# Substitutions in a minibinder against an O-methyltransferase-like protein

The target was an O-methyltransferase-like protein from Haloarcula hispanica, possibly a single domain of it. The site spanned several helices and nearby loops, mixing hydrophobic side chains with arginines.

Target sequence: MQIPAELRELSEIVARRDPETVVEIGTARGGSFYIWCRHLNAQVVSIDLPENDPRSIGPGPHFFHEMDPDTDTAFIRGDSHSESTKQELIEILSGQDIDFLFIDGDHSYEGVKTDFELYRDLMAEDGIIALHDISSEWLDVQGFWDEIKDDYQTQEIVIPSTEKSSRNKLGIGIVRF

Starting 71-residue binder: MKEKKHKVKVNDNYEVVYTVIEDDDEVILKDYKVVDLKGNKKPSKEDYKEIQEVYDKLIKKYYGIELKKVN

All structures and binding effects here were model predictions, and experiments might show something different. Each trial altered the reference, meaning the best design up to that point.

## Trial 1: Y32M

Binder Y32, on the third strand, lay against target G31 and hydrogen-bonded to its backbone. Following Y32M, the complex was predicted to be more stable, and this design became the reference. Methionine gave up those contacts and only grazed target R29, so the contacts did not explain the gain.

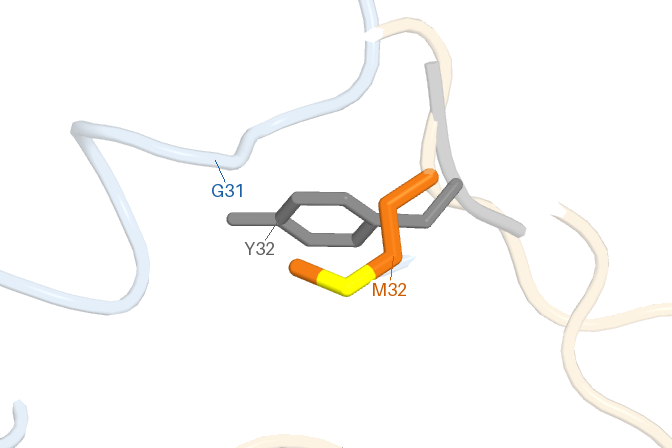
Y32M near target G31, with the old side chain gray, the new one orange and target residues blue. Throughout, dashed lines are the polar contacts of just the one model drawn; the description keeps to bonds found in a majority of the models.

## Trial 2: K33Y

Next along the strand, binder K33 rested against target R29, bringing positive charges together. After K33Y, the predicted affinity was higher, and the substitution was kept. Tyrosine still lay against the arginine, so relief of charge repulsion was the likely benefit.

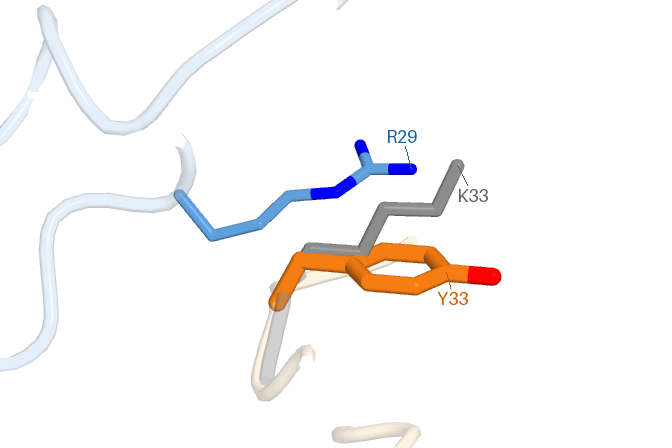
K33Y beside target R29.

## Trial 3: L67D

Binder L67, in the C-terminal loop, nestled against target Y34, I35, R38 and H39. With L67D, the modelled complex was less stable, so the reference stood. Aspartate formed a salt bridge with target R38 but lost the other partners. The ion pair probably could not replace leucine's nonpolar fit.

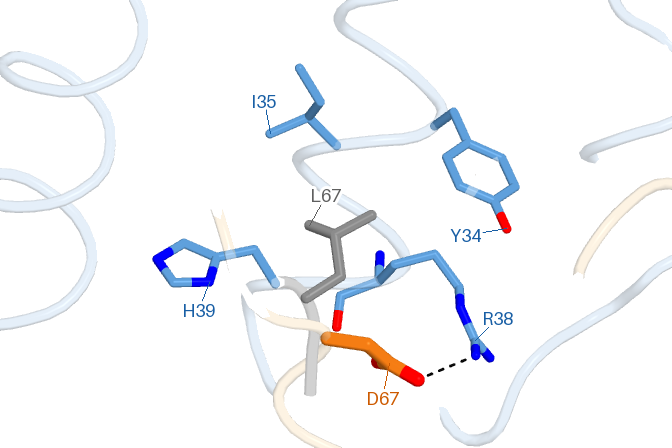
L67D among target Y34, I35, R38 and H39.

## Trial 4: D31N, Y33L, V34I and D56A

On the binder's third strand, D31 grazed target R29, Y33 lay against it, and V34 touched target F63. Helical binder D56 hydrogen-bonded to target Y34 and formed a salt bridge with target R38. Following these substitutions, the complex was predicted to be less stable, and none was kept.

Binder N31 and L33 made much the same contacts as before, and I34 also reached target F64, but A56 had no steady partner. Losing aspartate's polar bonds was a plausible cause, though it was not tested alone.

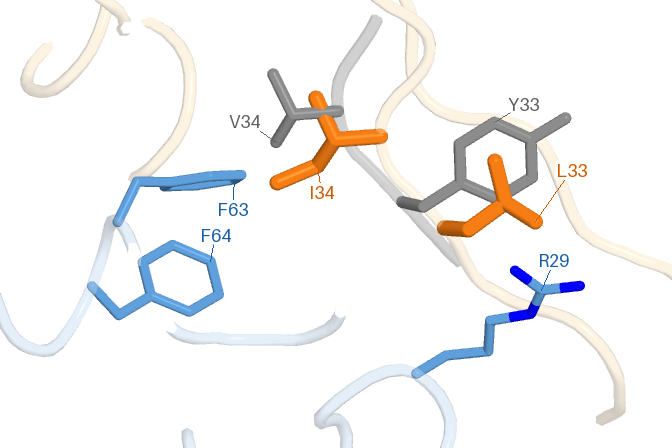
V34I and Y33L with target R29, F63 and F64.

## Trial 5: Y33Q

Binder Y33 leaned on target R29. After Y33Q, the predicted affinity was about the same, and tyrosine stayed. Glutamine kept the contact and added a hydrogen bond to the arginine, suggesting that being uncharged mattered more here than being aromatic.

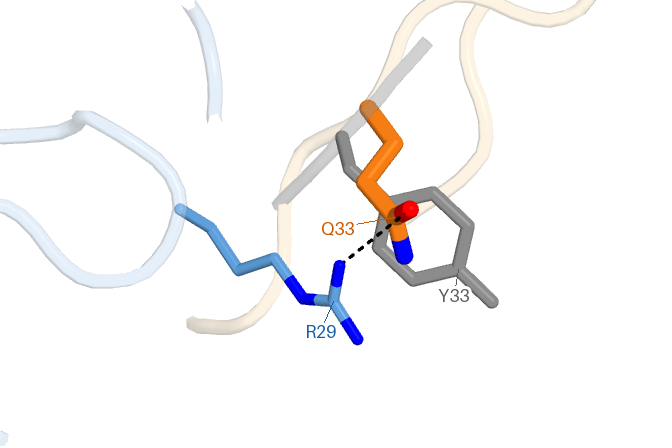
Y33Q beside target R29.

## Trial 6: D24Y, D25S, K30Y and Y63W

In a binder loop, D24 touched target K164, while D25 touched target S161 and hydrogen-bonded to T162. Strand residue K30 met target M1. Helical binder Y63 sat against target P4 and L7, its backbone bonded to R8. With all four substitutions, the complex was expected to be less stable, and the reference was retained.

Binder W63 additionally reached target G31 and I35, and Y24 reached target T162. However, S25 lost aspartate's hydrogen bonds and Y30 had no steady contact. Those losses may have outweighed the added packing, but no single substitution could be blamed.

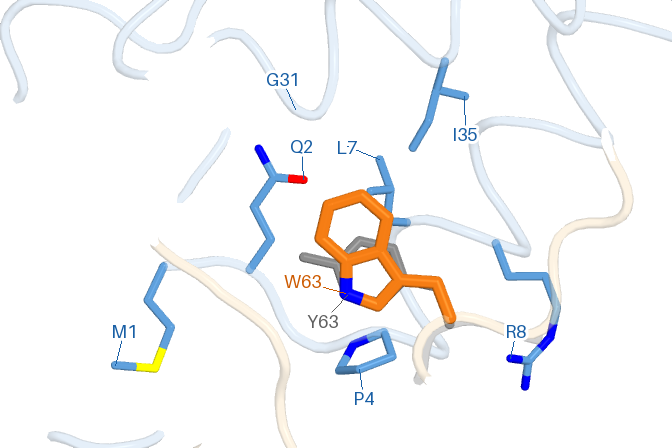
Y63W with target P4, L7, R8, G31 and I35.

## Trial 7: K69L

Binder K69, near the C-terminus, only brushed target R38. Following K69L, the modelled complex was less stable, so the substitution was dropped. Leucine packed against the arginine, while binder Q52 lost contact with target Y34. These small shifts offered no clear explanation.

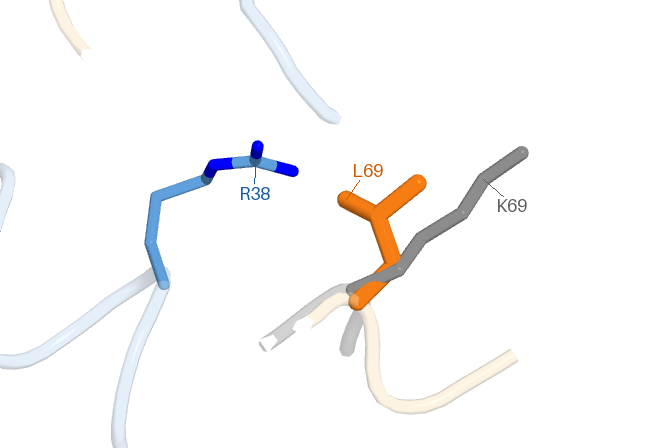
K69L beside target R38.

## Trial 8: Y48I and V70I

Helical binder Y48 rested on target F63 and M67, and loop residue V70 skimmed target R38 and N41. After both substitutions, the predicted affinity was about the same, and neither was adopted. Binder I48 held only target M67, and I70 had no steady partner. Binder I51 now touched target F63, perhaps compensating for the missing ring.

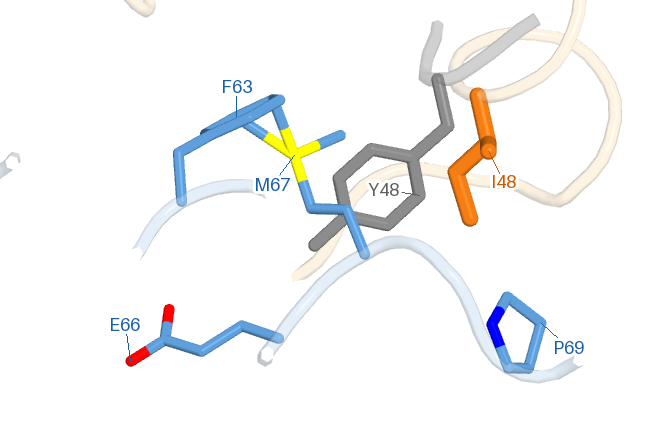
Y48I near target F63, E66, M67 and P69.

## Trial 9: D24N, I28V, Q52Y and I65M

Binder loop residues D24 and I65 touched target K164 and R8, respectively, and strand residue I28 touched target P4. Helical binder Q52 lay against target Y34 and M67, with a backbone hydrogen bond to the former. With these substitutions, the complex was predicted to be less stable, leaving the reference unchanged.

Binder Y52 added target R38 and M65 added target I35, while V28 shifted to target M1 and N24 only skimmed target E163 and S165. The contacts did not reveal which change was costly.

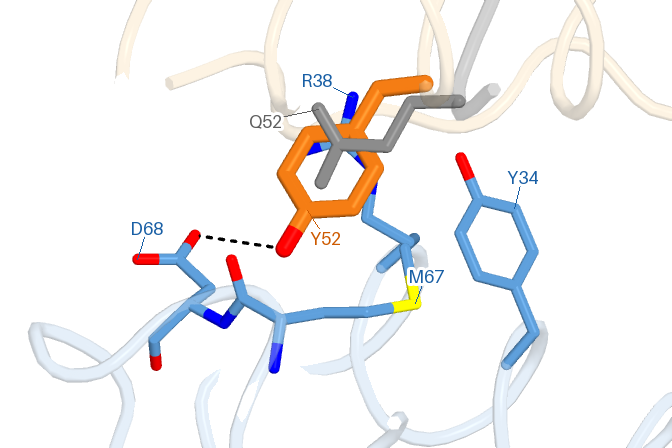
Q52Y with target Y34, R38, M67 and D68.

## Trial 10: Y48I

Here binder Y48, lying on target F63 and M67, was replaced alone. Following Y48I, the modelled complex was about equally stable, and tyrosine remained. Isoleucine again touched only target M67, and this time binder Y14 met target F63. The ring seemed dispensable in this reference, possibly because other residues could cover that surface.

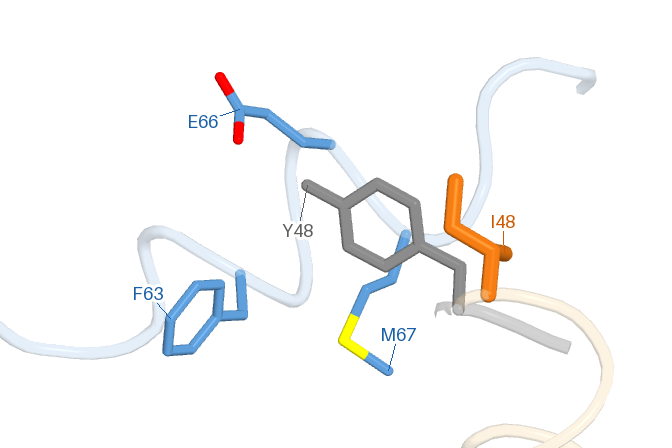
Y48I near target F63, E66 and M67.

## Trial 11: L29I, V34F, V35I and K69E

On the binder's third strand, L29 and V35 had no steady target contact, while V34 touched target F63. Binder K69 brushed target R38. After these substitutions, the predicted affinity was higher, and all four entered the reference.

Binder I29 packed on target P4 and made a backbone-to-backbone hydrogen bond with Q2. Binder F34 met target F64, I35 remained out of contact, and E69 only brushed target R38. Isoleucine favors strand conformations and may have steadied the pairing with the target's N-terminus. Yet similar contacts had appeared with leucine in trial 3, and the credit belonged to the group.

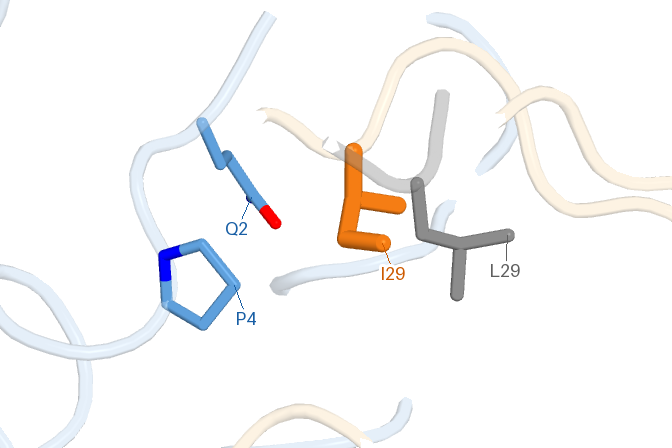
L29I with target Q2 and P4.

## Trial 12: K30L and I65M

Binder K30 touched target M1, and I65 now sat among target R8, S11, I35 and H39. With both substitutions, the complex was expected to be less stable, so neither was kept. Binder L30 retained its partner, while M65 exchanged target H39 for L7. Flexible methionine may have fitted less well than branched isoleucine, but both trials containing I65M included other changes.

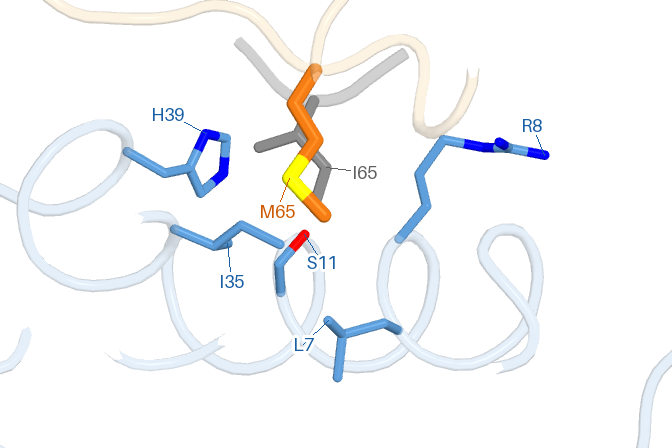
I65M among target L7, R8, S11, I35 and H39.

## Trial 13: Y33L

Binder Y33 still rested on target R29. Following Y33L, the predicted stability was essentially unchanged, and the reference stood. Leucine made only glancing contact with the arginine, supporting the inference that the earlier gain came from removing lysine's charge.

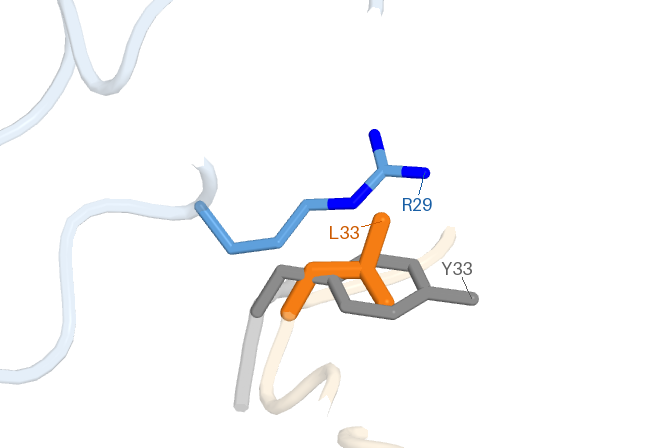
Y33L beside target R29.

## Trial 14: Y18F and E26Q

Binder Y18, on the second strand, had no steady target contact. Binder E26, on the third, touched target S161 and hydrogen-bonded to N168 and the T162 backbone. After both substitutions, the predicted affinity was higher, and the pair was carried forward.

Binder F18 stayed off the target, while Q26 lay against target N168 and bonded to its backbone. Elsewhere, binder F34 settled on target G58 and P59. Unlike glutamate, glutamine can donate a hydrogen bond to a backbone carbonyl, which may have helped, although an indirect effect of Y18F remained possible.

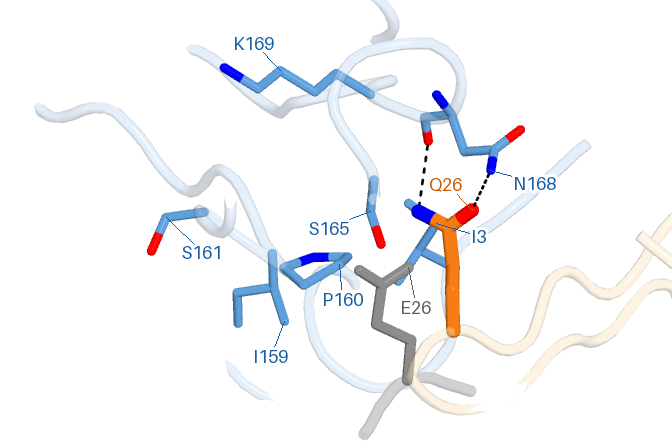
E26Q near target I159, P160, S161, S165 and N168.

## Trial 15: L67Y

In this reference, binder L67 packed only against target R38. With L67Y, the modelled complex was far less stable, and leucine was retained. Tyrosine also reached target Y34, but binder K68 lost hydrogen bonds to target C37 and R38, and binder I65 left target S11. The bulky ring probably displaced the loop from its fit.

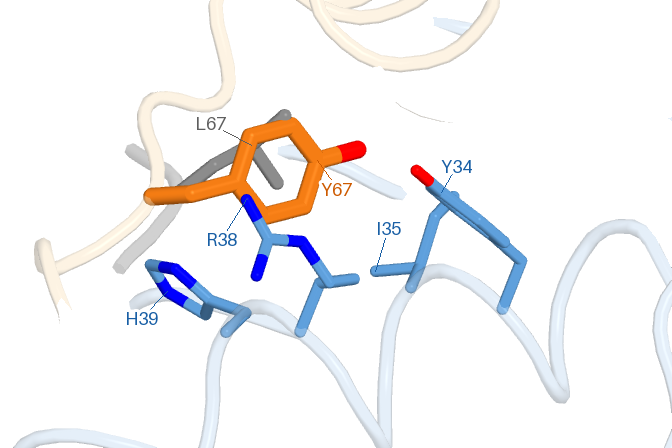
L67Y among target Y34, I35, R38 and H39.

## Trial 16: Q26E, F34I, Y48I and Q52L

On the binder's strand, Q26 bonded to the target N168 backbone and F34 covered target G58 and P59. On its helix, Y48 touched target H62, F63, E66 and M67, while Q52 touched target R38, F63 and M67 and bonded through its backbone to target Y34. Following these substitutions, the complex was predicted to be far less stable, and all were discarded.

Binder E26 lost the hydrogen bond and moved to target S161, I34 shifted to target F63, and I48 merely skimmed target E66. Binder L52 kept its backbone bond but packed only on target Y34 and M67. The combined losses probably mattered, since Y48I alone had been tolerated in an earlier reference.

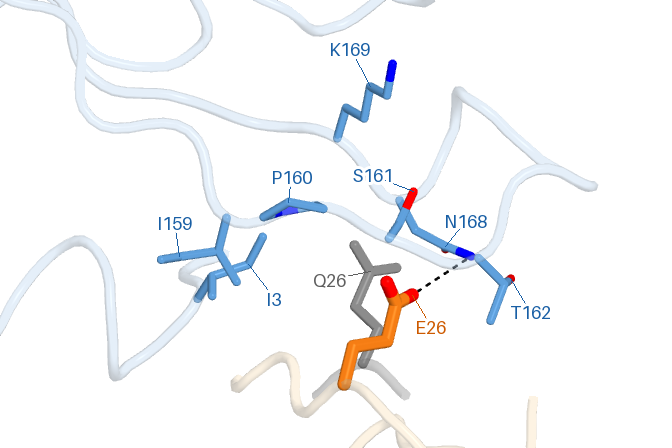
Q26E near target P160, S161, T162 and N168.

## What the predictions favored

The best design came from trial 14 and was predicted to bind far better than the start. It carried Y18F, E26Q, L29I, Y32M, K33Y, V34F, V35I and K69E.

Final sequence: MKEKKHKVKVNDNYEVVFTVIEDDDQVIIKDMYFIDLKGNKKPSKEDYKEIQEVYDKLIKKYYGIELKEVN

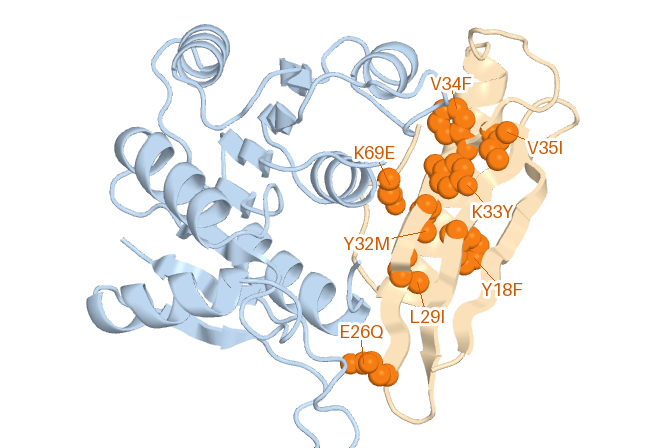
The whole final complex, with the target pale blue, the binder pale orange and side chains that differ from the start as orange spheres.

The predictions favored hydrophobic binder residues along the target's helices: Y55 and I59 against target Y34, Y63 against target P4 and L7, and I65 against target I35. Binder Y48, I51 and Q52 covered target F63. Polar anchors came from binder D56, bonded to target Y34 and R38, and binder K68, bonded to the target backbone around R38. These roles rested mainly on modelled contacts.

On the binder's strand, single substitutions favored methionine over tyrosine at 32 and an uncharged residue at 33, facing target R29. Glutamine at 26, isoleucine at 29 and phenylalanine at 34 were supported only in combinations.

In the binder's C-terminal loop, the predictions favored leucine at 67 and argued against aspartate or, especially, tyrosine there, and against leucine at 69. Near target R38, an extra contact appeared to be worth less than preserving the fit of the surrounding residues.